The target is the Toprim domain of recombination protein RecR from Bacteroides fragilis.

Target sequence: SMVCVVENIRDVMAVEATQQYRGLYHVLGGVISPMDGVGPGDLQIESLVRRVAEGGINEVILALSTTMEGDTTNFYIYRKLEKMGVKLSVLARGVS

Starting nanobody, numbered sequentially along the chain: QVQLVESGGGLVQAGGSLRLSCAASGFTLSSNGMAWFRRAPGKEREFVAYINSGGDFTEYTDSVKGRFTISRDHAKNTVSLQMNSLRPEDTAVYYCAKFRLTNPRLYAYWGQGTRVTVSA

Here is the predicted structure of the unmutated complex.
């Protein structure tokens, strides 16, 4: 199955509105932002890693904002998941 | 055309230092996070270091923490990797990569690599 990773619960509504995804969600609770004092440990990243490790997830879809913070968070998640044999993809949400 | 060119590799004795550089053409590096990867003979490519577009977040693989420093220079449109206290196990071809949101990949562009050899 697939899981779509989003920043907050409001983003679930945005992804649902595309009508292109009918699967599970994982809500991080934010994005990595050194300016705001938010590090990887403040987010639901380790729980995502454990969820993937339990099996049954074939694909993780990253649907974070296209900001610097979203890009940083995408990288960190990629690093954590890269050796787990799961497919990583990105849902296009931003402009242009 | 987006192109990344690594430089600064060479032969160095254990305990020595090298500074690698990654220059971009066809785009500005300030808009994206950048990473260094390396591939040792007979091994898979592994992550070394990352710096985000703003320069305020960095991440390193454990084996290089405290020895390697990634930095970026917006004026020169470059990203650098300062490698100190080099060890023979750091011997590898080092690649610069642009982190990018593209389907299905998170990295869209890679350089040709620069060879680093650390002699005992």

All structures and binding effects here are predictions, not measurements, and may be mistaken.

Q: What happens with G33Y in the binder's CDR1 and Y50R, N52Q and S53Y in CDR2?

A: The modelled interaction gets much weaker. In the parent sequence, binder Tyr50 rests on target Phe75, while binder Asn52 touches target Met68 and hydrogen-bonds to Thr72. The mutant has no reliable pose, but added charge and bulk may disrupt this fit.

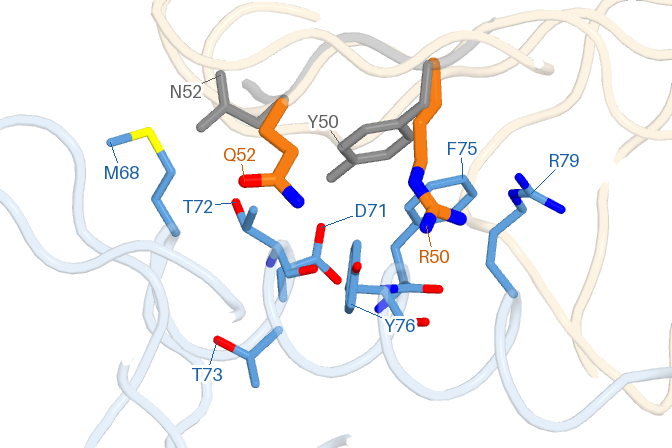
Y50R and N52Q overlaid on the parent's pose near target Met68, Thr72 and Phe75, with old side chains gray, new ones orange and target residues blue. The close-ups each come from a single predicted structure, whose polar contacts are dashed; a bond that most other predictions lack is treated as absent in the text.

Q: How do N52G, S53F and F57I in CDR2 fare with L106I in CDR3?

A: They greatly weaken the modelled interaction and leave the binder's placement uncertain. Glycine cannot make asparagine's side-chain hydrogen bond, and isoleucine may cover target Ile32, Pro34, Pro40 and Thr72 less well than binder Phe57 does. Binder Leu106, against target Tyr78, also changes shape, so no single cause stands out.

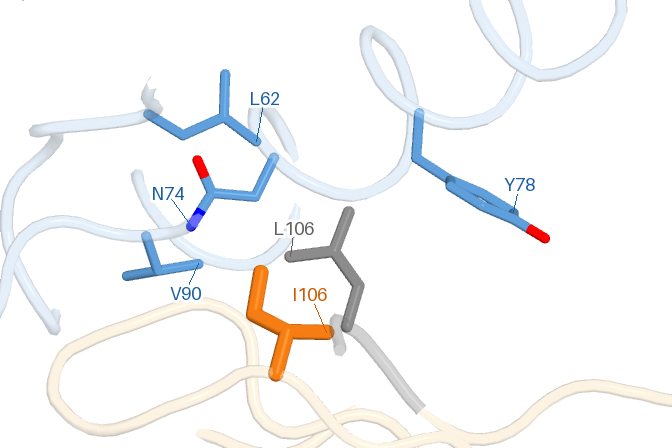
L106I overlaid on the parent's pose near target Tyr78 and Val90.

Q: What do F99R and N103W do in CDR3?

A: The modelled interaction is far weaker, with no trustworthy pose. Binder Phe99 originally lies against target Phe75, a nonpolar neighbor that probably suits arginine poorly. The hydrogen bond from binder Asn103 to the backbone of target Val90 may also be lost.

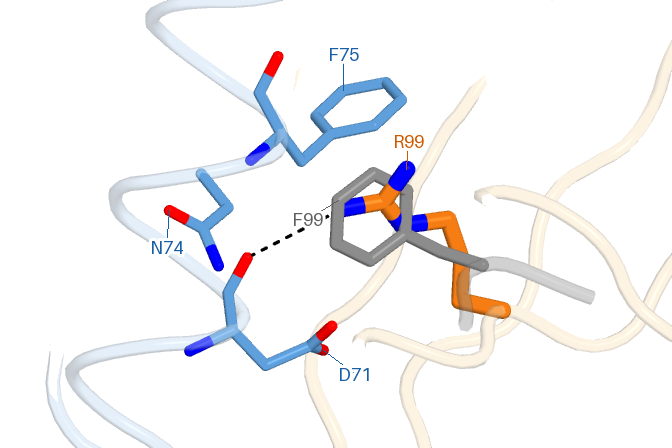
F99R near target Asp71, Asn74 and Phe75.

Q: What is the effect of N32T in CDR1?

A: The modelled interaction is about the same, so the parent sequence stays. Neither side chain consistently reaches the target, which probably explains the tolerance. A new contact between binder Asn103 and target Ala92 brings no clear benefit.

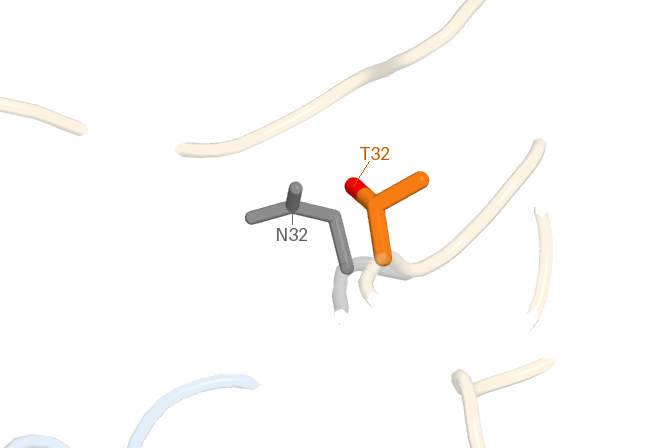
N32T, with no target residue close enough to draw.

Q: How about R105E and A108Y in CDR3?

A: The modelled interaction gets stronger, and this mutant becomes the parent sequence. Binder Tyr108 reaches target Tyr78, which alanine did not, while position 105 has no steady contact before or after. Binder Asn103 gains target Ala92, and binder Asn52 loses target Met68. Aromatic packing plausibly explains the gain, though the charge reversal could contribute.

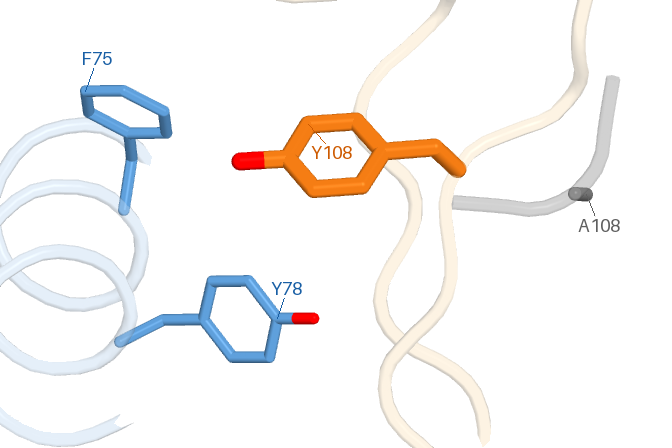
A108Y near target Phe75 and Tyr78, with the old binder overlaid on the new pose.

Q: What follows from N52H and F57Y in CDR2?

A: The modelled interaction weakens sharply, and no dependable pose emerges. Histidine may not reproduce the hydrogen bond to target Thr72, and tyrosine's hydroxyl may fit poorly among the target's nonpolar Ile32, Pro34 and Pro40.

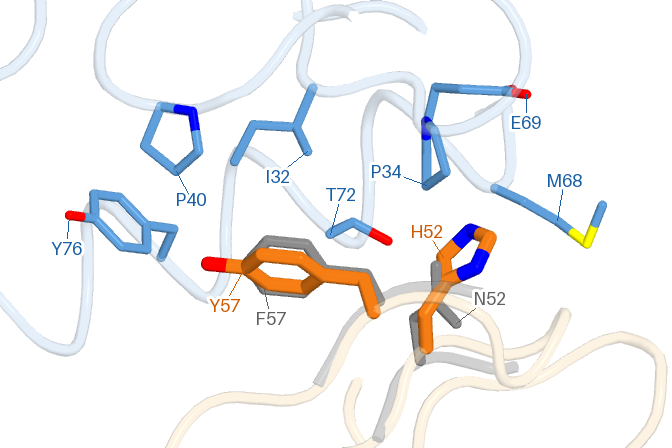
F57Y and N52H near target Ile32, Pro34, Pro40 and Thr72.

Q: What does Y107G do in CDR3?

A: It strengthens the modelled interaction and joins the parent sequence. Binder Tyr107 had no lasting contact, and glycine only grazes target Tyr78, so contacts do not explain the gain. Perhaps a more flexible backbone helps the neighboring residues settle.

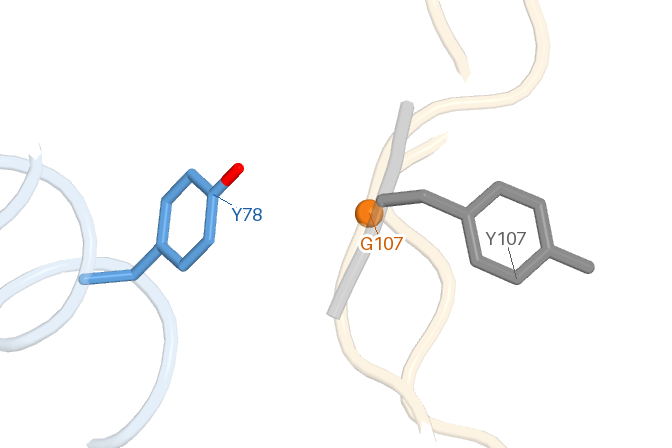
Y107G near target Tyr78.

Q: How does S53A in CDR2 fare?

A: The modelled interaction becomes much weaker. Binder Ala53 sits against target Met68, which serine only brushed, so the contacts do not account for the loss. Serine's hydroxyl may help hold the loop in shape.

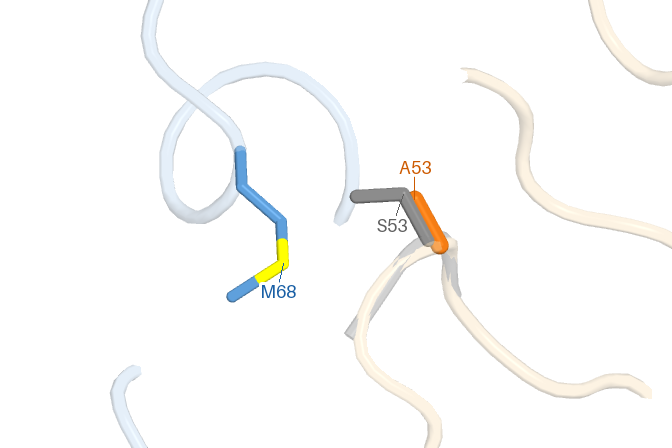
S53A near target Met68.

Q: What if S53A and T58I in CDR2 accompany L101M and Y108A in CDR3?

A: The result is a far weaker modelled interaction. Binder Ala108 gives up tyrosine's packing on target Phe75 and Tyr78. Binder Met101 keeps target Asn74 and adds Tyr78 and Val90, but binder Phe99 and Leu106 lose target Asn74 and Val90, respectively. Position 58 stays out of steady contact. Since S53A is damaging alone, the missing ring cannot take all the blame.

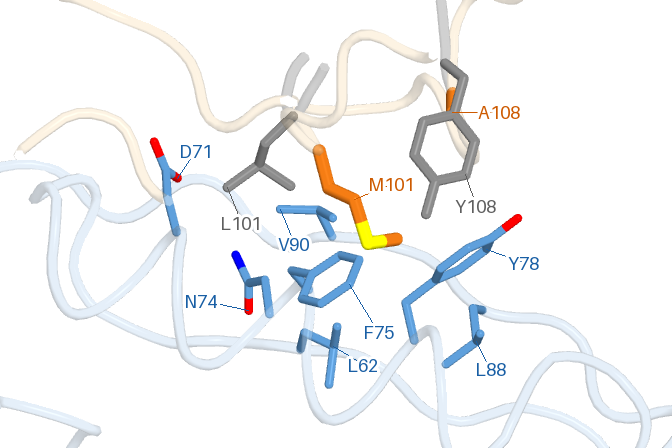
L101M and Y108A near target Asn74, Phe75, Tyr78 and Val90.

Q: What comes of Y50K and F57I in CDR2?

A: The modelled interaction gets much weaker, and the binder cannot be placed reliably. Both changes remove aromatic rings, one from target Phe75 and one from the patch around target Pro34. Charged lysine and smaller isoleucine probably cover these surfaces poorly.

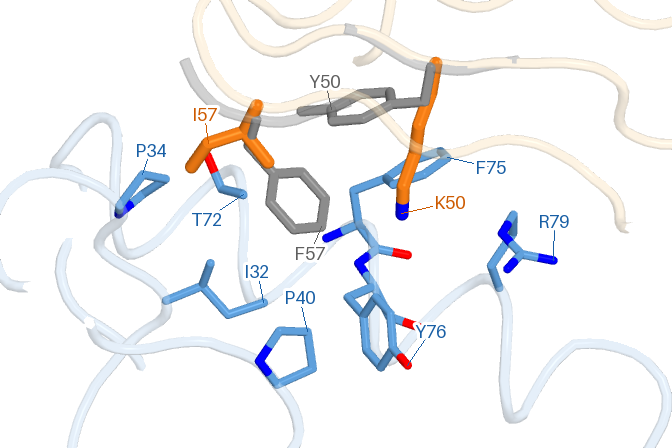
Y50K and F57I overlaid on the parent's pose near target Ile32, Pro34, Pro40 and Phe75.

Q: What happens with N32Y in CDR1 and L101T, P104G and Y108W in CDR3?

A: The modelled interaction grows stronger, and all four changes enter the parent sequence. Binder Gly104 forms a backbone-to-backbone hydrogen bond with target Val90, in a strand that proline only skimmed. Unlike proline, glycine has a backbone NH to donate. Binder Trp108 offers target Phe75 and Tyr78 a broader ring system, and binder Phe57 now reaches Phe75 too. Binder Thr101 loses leucine's contact with target Asn74, and position 32 remains unengaged. The new bond and larger ring are plausible contributors, but neither is tested alone.

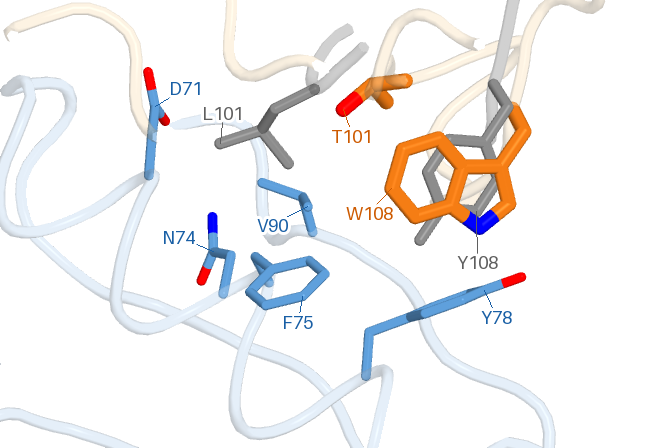
Y108W and L101T near target Asn74, Phe75, Tyr78 and Val90.

Q: How do G54W and D56V in CDR2 combine with F99I and E105M in CDR3?

A: They make the modelled interaction far weaker, leaving no credible pose. Tryptophan may crowd target Met68, which binder Gly54 lightly touches. Binder Asp56 rested on target Pro34, and binder Phe99 on target Asn74, Phe75 and Tyr78. Binder Glu105 lay against target Lys87, so a favorable charge pairing may also disappear.

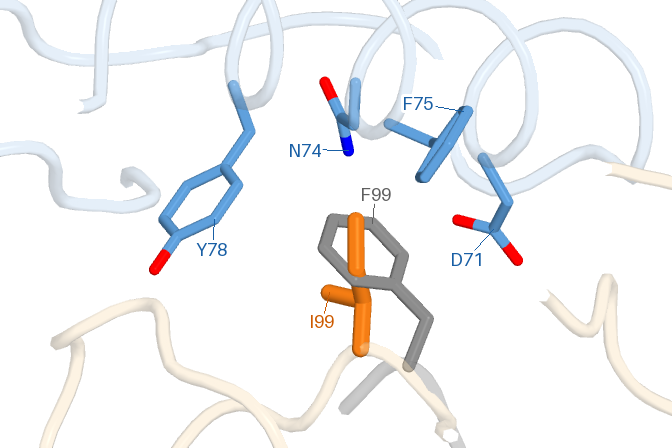
F99I near target Asp71, Asn74, Phe75 and Tyr78.

Q: What does F99I do alone?

A: The modelled interaction gets weaker, though less drastically. Binder Ile99 keeps target Phe75 but loses Asn74 and Tyr78, suggesting that a short, branched side chain spans this helix face less well than a ring.

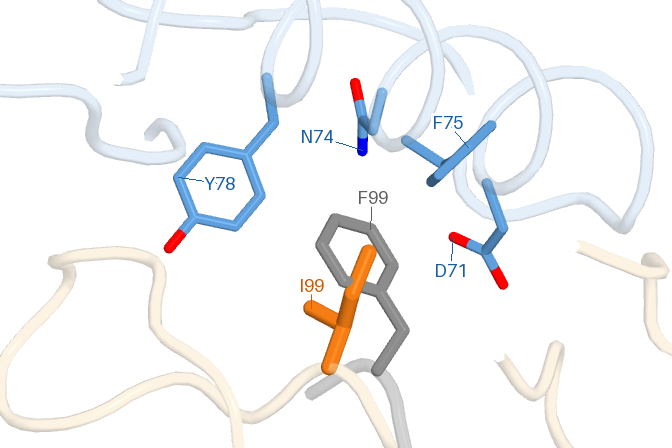
F99I beside target Asn74, Phe75 and Tyr78.

Q: And F99L?

A: This also weakens the modelled interaction. Binder Leu99 retains target Asn74 and Phe75 but misses Tyr78, and binder Phe57 loses target Pro40. New contacts, including a hydrogen bond from the backbone of binder Gly33 to target Asp71, do not compensate.

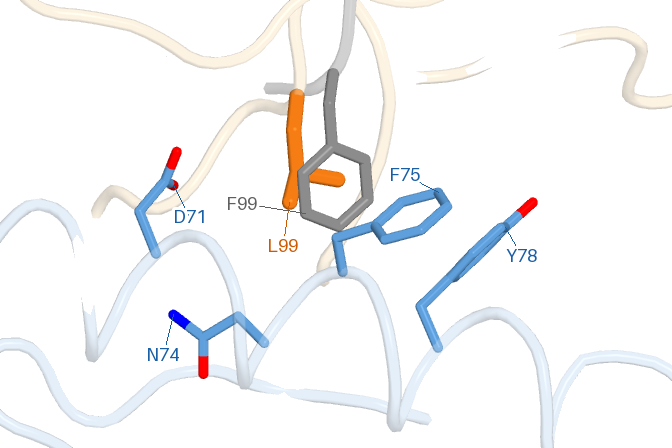
F99L near target Asp71, Asn74, Phe75 and Tyr78.

Q: What if F99L is paired with W108Y?

A: Again the modelled interaction is weaker than that of the parent sequence. Both new side chains meet the same target residues as the old ones, although binder Phe57 loses target Phe75 and other contacts appear. The shape and area of the packing may matter more than simply reaching the same partners.

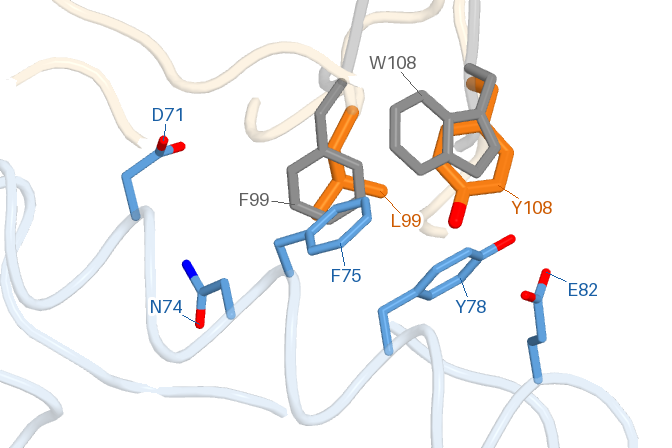
F99L and W108Y near target Asn74, Phe75 and Tyr78.

Q: What do T101I and W108A do in CDR3?

A: They weaken the modelled interaction greatly. Binder Ile101 lies along target Leu88, Ser89 and Val90, where threonine only grazed Val90, but binder Ala108 loses target Phe75 and Tyr78. Target Val90 also loses its hydrogen bond with binder Gly104 and its contact with binder Leu106. These losses probably outweigh the added packing.

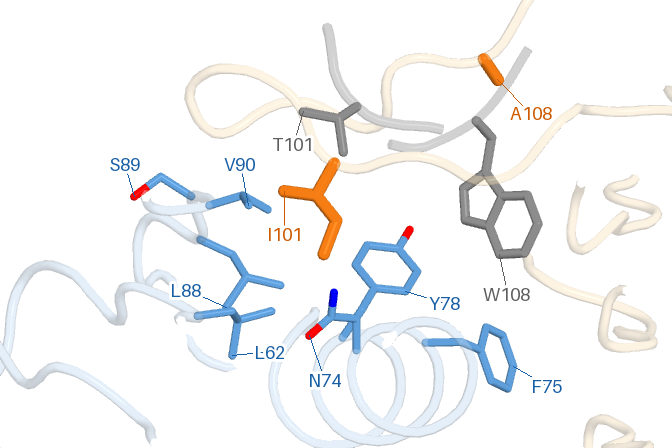
T101I and W108A near target Phe75, Tyr78, Leu88 and Val90.

The best design carries N32Y, L101T, P104G, R105E, Y107G and A108W. Its interface is confidently predicted, and its modelled interaction is far stronger than the starting nanobody's.

Final sequence: QVQLVESGGGLVQAGGSLRLSCAASGFTLSSYGMAWFRRAPGKEREFVAYINSGGDFTEYTDSVKGRFTISRDHAKNTVSLQMNSLRPEDTAVYYCAKFRTTNGELGWYWGQGTRVTVSA

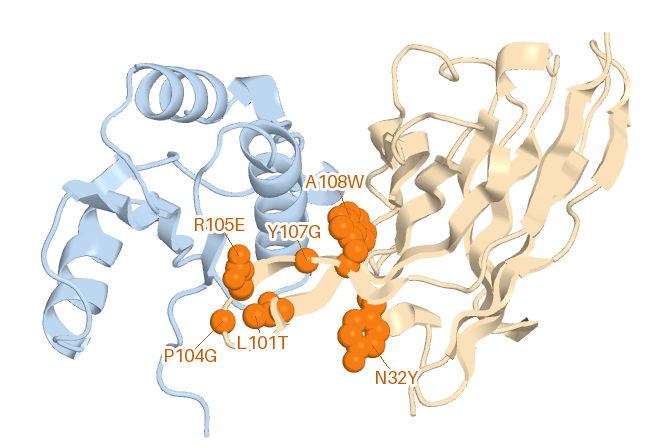
The final complex, with the target pale blue, the binder pale orange and side chains that differ from the start as orange spheres.

The predictions favor a binder that surrounds the target's helical Phe75 and Tyr78 with large, mostly aromatic side chains. Binder Phe47 and Tyr50 meet the former, Leu106 the latter, and Phe99 and Trp108 both. Phenylalanine outperforms leucine and isoleucine at 99, while support for a large ring at 108 comes only from combined changes.

In CDR2, they favor Asn52 hydrogen-bonding to target Thr72, serine at 53, and binder Phe57 on the nonpolar patch around target Pro34. In CDR3, they favor Gly104 and Leu106 pairing backbones with target Val90 and Leu88, with binder Glu105 beside target Lys87 and glycine at 107.

They argue against alanine at 53 and, less directly, against alanine at 108, positive charges at 50 or 99, and replacing binder Asn52 or Phe57. Extra contacts alone do not guarantee a stronger modelled interaction.